Mutations in a minibinder against a Bacillaceae helix-turn-helix transcriptional regulator

The target sequence is MPIKDLAVCNQIIAKEVKVYDSEKFRLIRLYSGMSQRDFAEYIGVSTATIAHIETGNRTVTPMVKSRLAEKFDLTDDFLKYVDRYRRLSQ

The starting binder, of 91 residues, is SMSEAEKKRLKEIIDFMIEDLIHSFRFNAKRAKSKEEREVKEKLADILEKGGEDEVEKFAKVFYKAKIKMSSLLKKKLRDLEKAVKIWRAA

Predicted starting complex, target first:
């Protein structure tokens, strides 16, 4: 990759960090006040799928990401909640 | 016999737990299947939003007397908040 494109790649990587990883997935559920069973019903997957994603044993598939994006916005308020959760969990 | 630093950190944790419950009830109210369920969940969020830790007892009374289904996560969040406030008041 050309040297001048390194900064563009870093910007793309930073934008990709906003994508649903296991921690953000779990925090969306906690933020919404849902059990794993209720969250599974909410997004239309099995409870086992929720549990596996949250423990890191399964990735968040494009199908799951699409369903979640239809129902939940990654708002500034949610991102501030994530930041506070991380600080207080240390 | 808590230090001032420990009391300050406990207060920060309680404030976060209160904010967490407010968000949970606002979100669950949006999903409510009935007007009664929505109104109860909005009332609960309002109690904590207006009164904070001073109104946790009132919040708990409304929560436990409600005739609507509450998720196991919401029940756990309330129990954890009650424990933290009890420790805070004893300090």
């Amino acid at each position: 990759m050309p040297i001048k494109d390194l900064a563009v790649c870093n910007q793309i990587i930073a934008k990709e960090v906003k994508v649903y990883d296991s921690e953000k997935f779990r925090l969306i559920r906690l933020y919404s006040g849902m059990s794993q069973r209720d969250f599974a019903e909410y997004i239309g997957v099995s409870t086992a799928t929720i549990a596996h994603i949250e423990t890191g044993n399964r990735t968040v598939t494009p199908m799951v990401k699409s369903r979640l994006a239809e129902k939940f916005d990654l708002t500034d308020d949610f991102l501030k909640y994530v930041d506070r959760y991380r600080r207080l969990s240390q | 016999s808590m230090s001032e630093a420990e009391k300050k950190r406990l207060k920060e944790i309680i404030d976060f737990m209160i904010e967490d419950l407010i968000h949970s009830f606002r979100f669950n109210a949006k999903r409510a299947k009935s007007k009664e369920e929505r109104e109860v969940k909005e009332k609960l969020a309002d109690i904590l939003e207006k009164g904070g830790e001073d109104e946790v007892e009132k919040f708990a009374k409304v929560f436990y007397k409600a005739k609507i289904k509450m998720s196991s996560l919401l029940k756990k969040k309330l129990r954890d908040l009650e424990k933290a406030v009890k420790i805070w008041r004893a300090a």

The site combines the target's L30 to M34, where a helix ends in a loop, with Y42 and F72, and a helical face bearing Y81, R84, Y85 and L88. The binder's first helix spans these regions, from R9 and F16 near the target's L88 to F27 and R31 against its M34 and Y42. The binder's fourth helix brings L73, L74 and K77 to the target's L30 to M34 stretch. All structures and changes in binding described here are computed, and none is measured. Each round mutates the incumbent, the best design so far, and is compared with it.

If we introduce R to I at position 31, the prediction is tighter binding. Both side chains rest against the target's M34 and Y42, so a compact hydrocarbon probably suits this nonpolar patch better than a long, charged arginine. The variant becomes the incumbent.

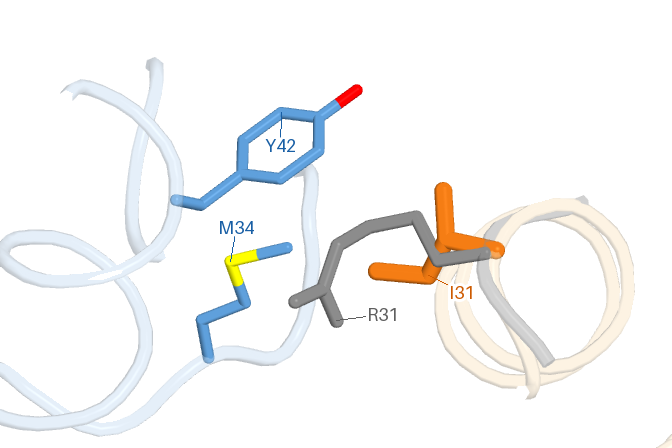
R to I at position 31 beside target M34 and Y42, with the old side chain gray, the new one orange and the target blue. In every panel, a dashed line is a polar contact in that particular model; the text counts only contacts that most of the models share.

The predicted effect on affinity of H to W at position 23 with I to K at 31 is strongly detrimental. No reliable complex emerges. Tryptophan may crowd the target's Y31, which H23 touches, while lysine returns a charge to the patch at M34 and Y42. Either could be responsible.

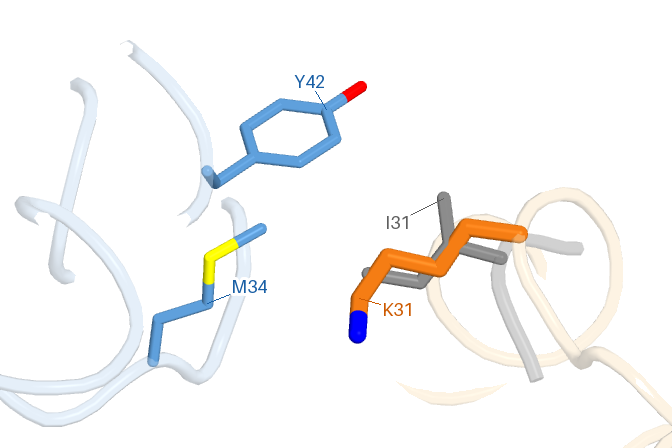
I to K at position 31, with target M34 and Y42.

With E to S at position 12, F to N at 16, E to M at 19 and S to A at 24, the binder is expected to grip far worse. Its placement becomes uncertain. Positions 12 and 24 contribute little contact in the incumbent, but F16 nestles among the target's Y81, R84, Y85 and L88, and E19 forms a salt bridge with R84. Losing the ring and the charge together is a plausible cause.

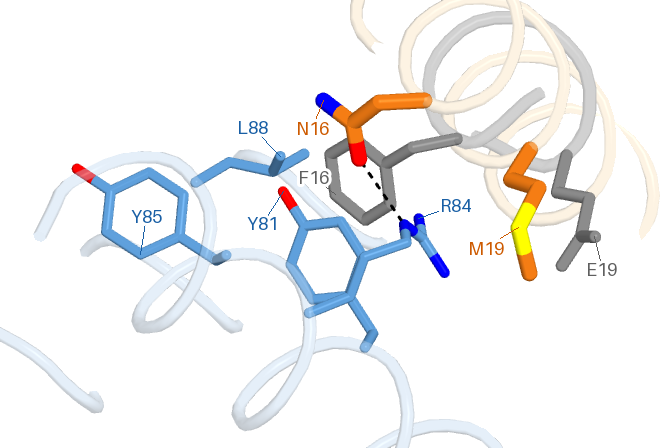
F to N at position 16 and E to M at 19, with target Y81, R84, Y85 and L88.

Introducing S to H at position 24 alone gives much looser predicted binding, with no dependable docking. Serine only grazes the target's L30 to G33, yet its replacement is costly. The likely reading is that the helix passes too close to the target backbone here to admit a ring.

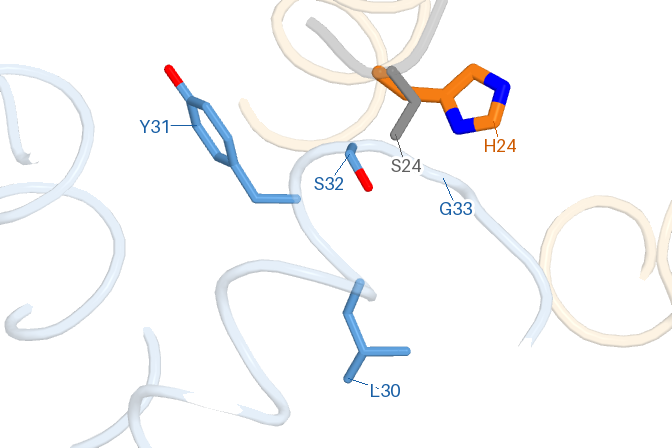
S to H at position 24, with target L30, Y31, S32 and G33.

The computed effect of N to Q at position 28 with M to P at 70 is strongly beneficial. Glutamine keeps asparagine's hydrogen bond to the backbone of the target's S32, and neither residue at loop position 70 makes lasting contact. The gain appears at the binder's S24, which now hydrogen-bonds to the backbone of the target's Y31 and G33, while F27 and I31 leave the target's M34. A longer amide or a stiffer loop may reseat the helix, but the two cannot be separated. Both are carried forward.

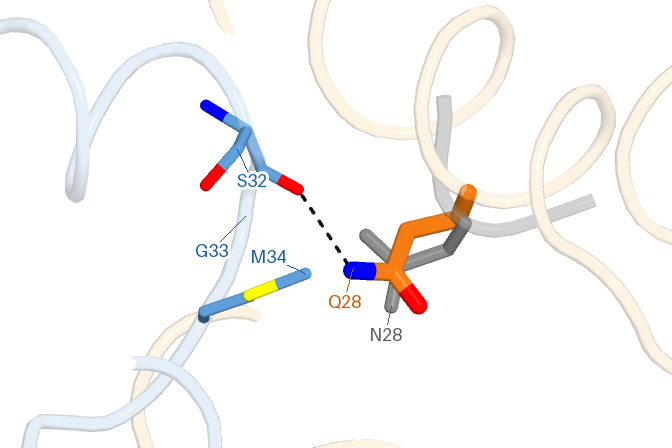
N to Q at position 28, with target S32, G33 and M34.

With E to R at position 12, E to T at 19, Q to F at 28 and L to V at 74, the modelled grip is far worse. No convincing arrangement is found. Threonine cannot form the salt bridge to the target's R84, and arginine adds a like charge nearby. Phenylalanine cannot hydrogen-bond to the target's S32, and valine shortens the side chain at its G33.

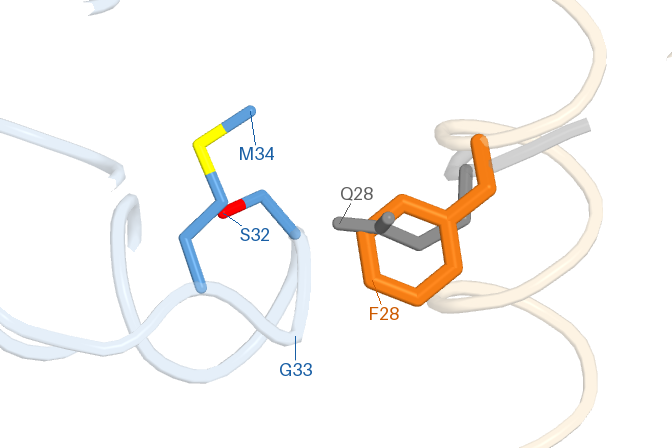
Q to F at position 28, with target S32, G33 and M34.

If we introduce I to K at position 13, we see looser predicted binding. Both residues only brush the target's L88. The binder's R9 stops leaning on L88, and its Q28 gains a hydrogen bond to the backbone of the target's G33. These small shifts do not clearly explain the result.

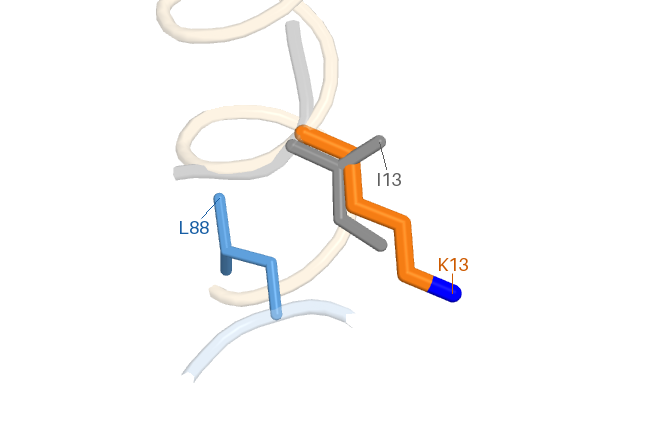
I to K at position 13, with target L88.

The expected effect of D to R at position 15, F to M at 16, F to I at 27 and Q to M at 28 is severely detrimental. The binder has no well-defined position. It gives up both the ring at the target's Y81 and Y85 and the ring at its Y42 and F72, along with the amide that bonds to S32. Nonpolar character alone may not replace these shapes, though the new charge near the target's R84 could also contribute.

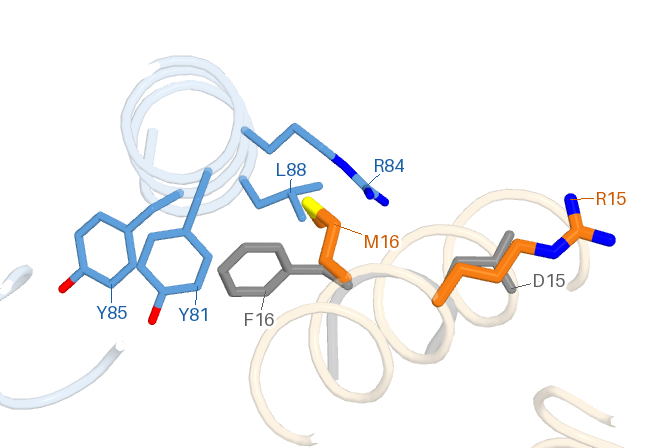
F to M at position 16 and D to R at 15, laid onto the earlier design's pose, with target Y81, R84, Y85 and L88.

With D to E at position 54, Y to R at 64, A to V at 66 and S to K at 71, the binder is predicted to grip better. None of the new side chains holds a steady contact, and the bond from the binder's S71 to the backbone of the target's G33 disappears. However, Q28 now bonds to that backbone, and P70 settles against the target's M34 and D38, while R9 and L74 lose packing. The benefit seems indirect, perhaps through the shape of the binder's loop. All four mutations enter the incumbent.

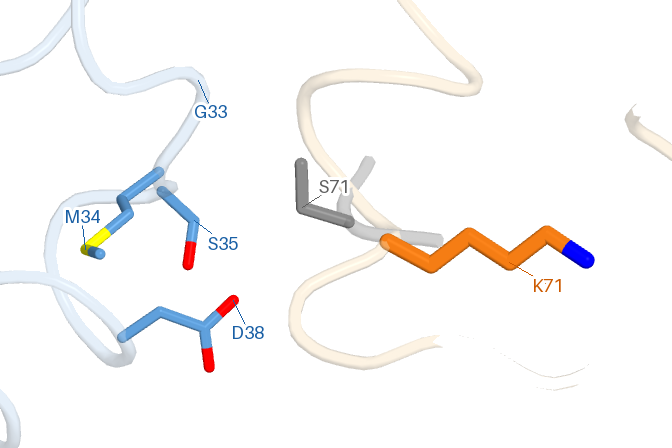
S to K at binder position 71, with target G33, M34, S35 and D38.

Introducing F to L at position 16, E to V at 19, I to T at 31 and L to P at 73 yields far looser predicted binding. The complex cannot be modelled with confidence. Contacts with the target's Y81 to L88 face and its Y42 are altered at once, and proline may distort the fourth helix where L73 meets the target's L30, G33 and M34.

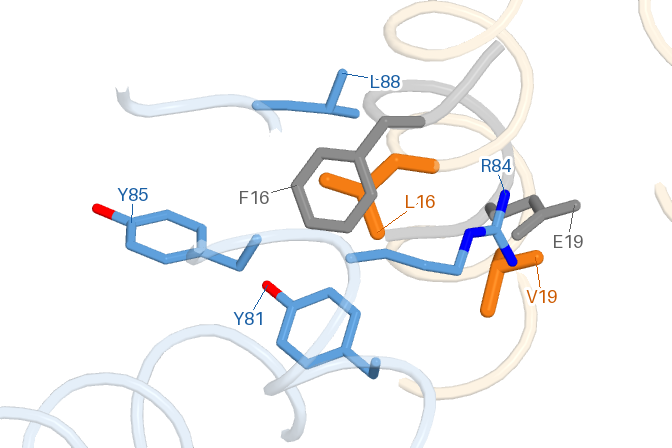
F to L at position 16 and E to V at 19, with target Y81, R84, Y85 and L88.

The modelled effect on affinity of L to W at position 74 is strongly detrimental. Tryptophan, like leucine, only skims the target's G33, but the binder's S24 loses hydrogen bonds to the backbone of the target's L30, Y31 and G33. The bulky ring probably disturbs the seating of the first helix.

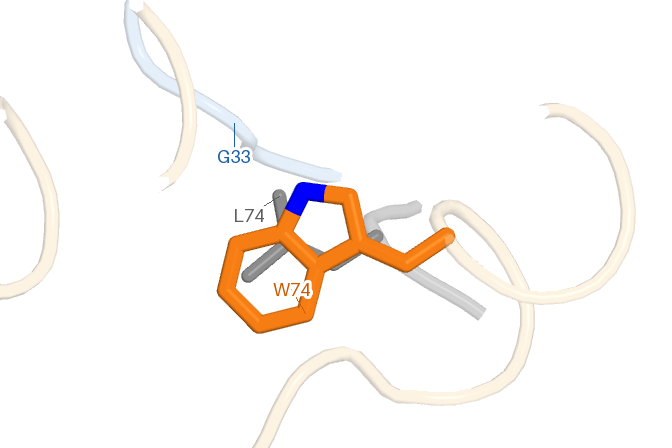
L to W at position 74, with target G33.

With E to H at position 12, F to P at 27, and L to V at both 73 and 74, the computed grip is much worse. No trustworthy pose results. Proline removes the ring lying against the target's S32, Y42 and F72 and may kink the first helix, while the valines offer less reach toward its L30 to M34 stretch.

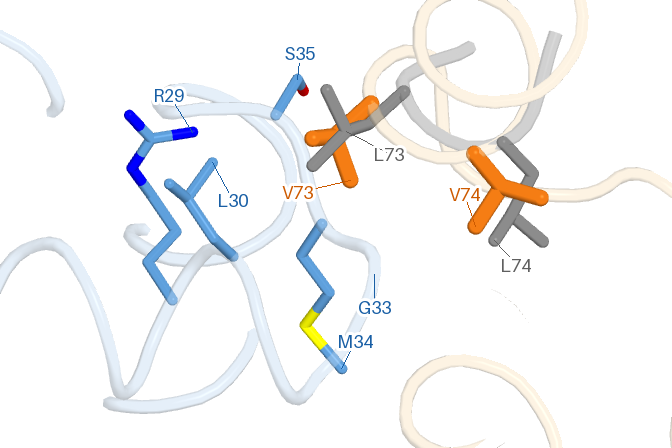
L to V at positions 73 and 74, laid onto the earlier design's pose, with target R29, L30, G33, M34 and S35.

If we introduce E to K at position 12, D to Q at 15, D to Y at 20 and I to W at 31, much looser binding is expected. The docking is left unresolved. Large rings replace D20, which hydrogen-bonds to the target's Y81, and I31, which touches its Y42. Crowding is plausible, as is the cost of removing acidic groups near the target's R84.

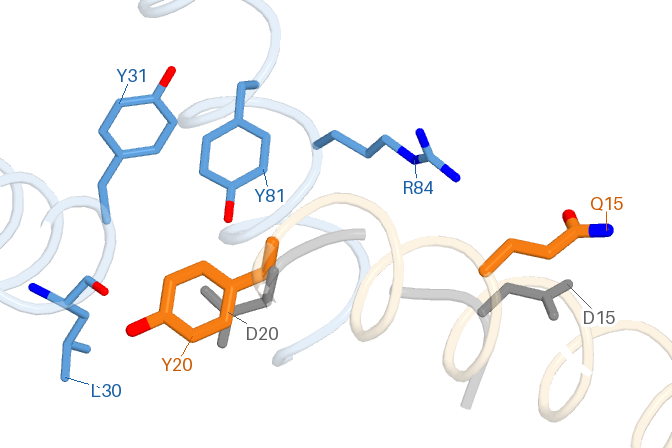
D to Y at position 20 and D to Q at 15, with target L30, Y31, Y81 and R84.

The predicted effect of S to N at position 24, F to Y at 27, P to S at 70 and L to H at 74 is detrimental. Y27 keeps the ring's packing and adds hydrogen bonds to the target's Y42 and the backbone of its K71. S70 trades packing against the target's M34 and D38 for a bond to D38, and H74 lies against G33. However, positions 24 and 28 no longer bond to the G33 backbone, and L73 leaves the target's L30. The new polar contacts apparently fail to repay the poorer fit at this loop.

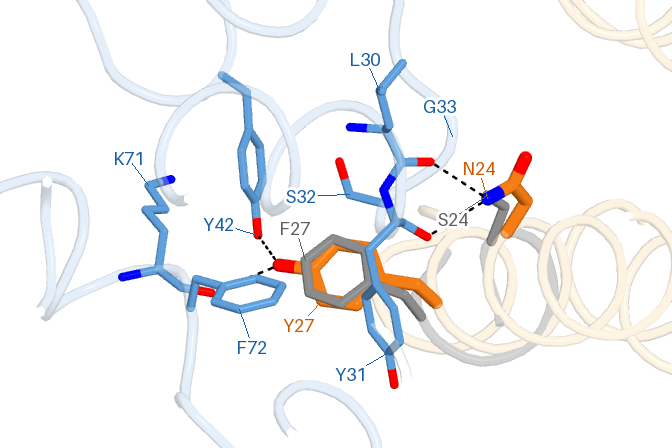
F to Y at position 27 and S to N at 24, with target L30, Y31, S32, G33, Y42, K71 and F72.

With R to S at position 9, the binder is predicted to grip about the same. Arginine's hydrogen bond to the backbone of the target's L88 vanishes, and serine makes no lasting contact, which suggests that this peripheral bond is worth little. The incumbent keeps R9.

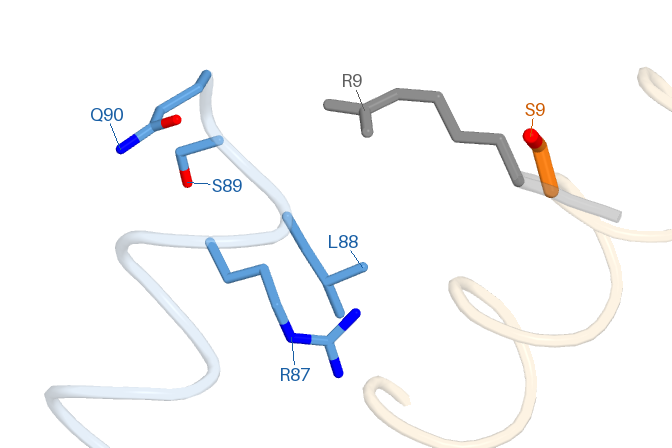
R to S at position 9, with target R87, L88, S89 and Q90.

Introducing F to Y at position 16, E to Y at 19, S to M at 24 and F to K at 27 gives far looser modelled binding. No credible complex forms in the calculation. Even if the target tolerates a hydroxyl on the ring at 16, the binder loses its salt bridge to R84, adds bulk at the close approach to the target backbone, and presents a charge to Y42 and F72.

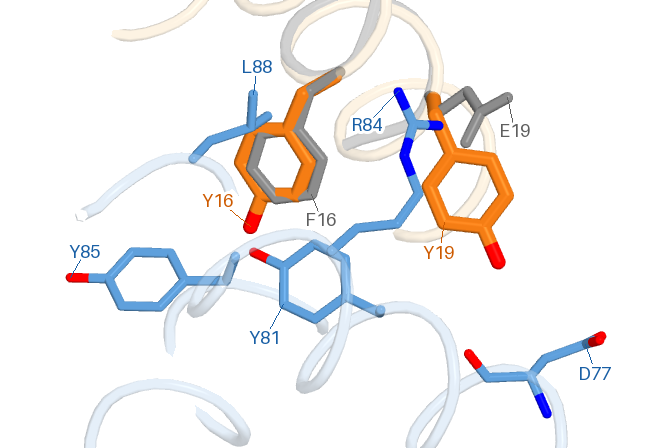
F to Y at position 16 and E to Y at 19, laid onto the earlier design's pose, with target D77, Y81, R84, Y85 and L88.

The expected effect on affinity of S to P at position 24 is strongly detrimental. Proline touches the target's G33 but makes none of serine's hydrogen bonds to the backbone of L30, Y31 and G33. It lacks both a hydroxyl and a backbone NH and may strain the helix, so small size alone seems insufficient here.

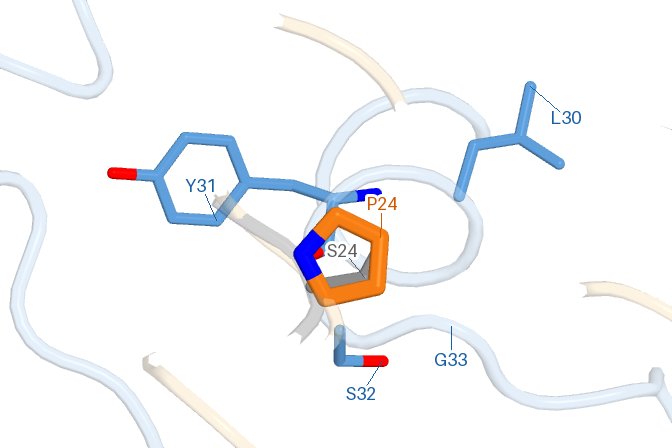
S to P at position 24, with target L30, Y31, S32 and G33.

With L to Y at position 73, the computed grip is worse. Tyrosine retains contact with the target's L30, G33 and M34 and also reaches S35, but the binder's P70 comes away from M34 and D38. The larger side chain may gain its reach by displacing the neighboring loop.

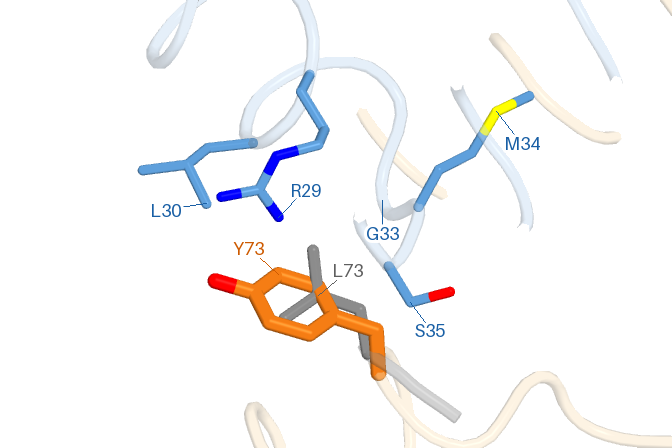
L to Y at position 73, with target R29, L30, G33, M34 and S35.

If we introduce I to K at position 13, F to I at 16, D to A at 20 and P to L at 70, the prediction is much looser binding. The binder's position is again uncertain. Lysine at 13 is already unfavorable alone in an earlier incumbent. Here the ring and the hydrogen-bonding group that meet the target's Y81 also go, as does the proline beside its M34 and D38.

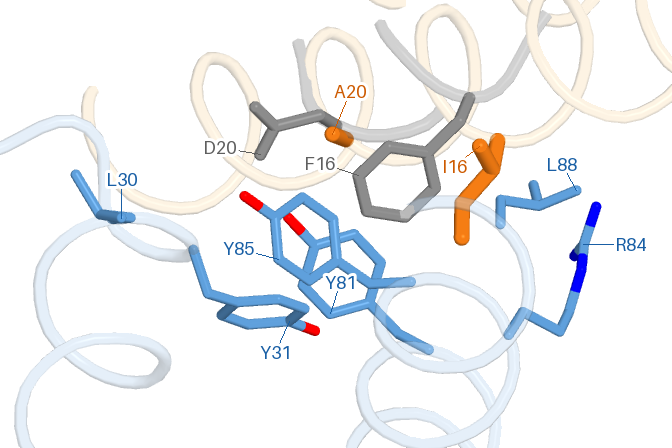
F to I at position 16 and D to A at 20, with target L30, Y31, Y81, R84, Y85 and L88.

The best design overall is the incumbent from round nine, which has a confidently modelled interface and far better predicted binding than the start. It carries Q28, I31, E54, R64, V66, P70 and K71, and its sequence is SMSEAEKKRLKEIIDFMIEDLIHSFRFQAKIAKSKEEREVKEKLADILEKGGEEEVEKFAKVFRKVKIKPKSLLKKKLRDLEKAVKIWRAA

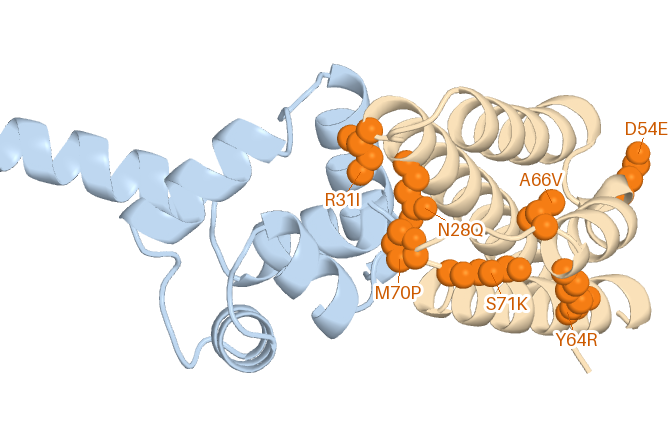
The final complex, with the target pale blue, the binder pale orange and the side chains that differ from the start as orange spheres.

The predictions favor a binder that fits closely against the target's backbone from L30 to G33. Binder position 24 suits a small hydrogen-bonding serine, supported by glutamine at 28 and lysine at 77. Around this polar center they favor moderately sized nonpolar residues: isoleucine at 31 against the target's Y42, leucine at 73 against its L30 and M34, and proline at 70 against its M34 and D38, although neither Q28 nor P70 is introduced alone.

The favored design also keeps aromatic rings at 16, among the target's Y81, Y85 and L88, and at 27, against its Y42 and F72. Between them, the binder's E19 pairs with the target's R84, D20 bonds to Y81, and H23 meets Y31. The evidence for these positions is less direct, since they change only alongside other mutations, while R9 appears dispensable. The predictions most clearly disfavor histidine or proline at 24, large rings at 73 or 74, lysine at 13, and added contacts that come at the expense of the fit around the target's G33.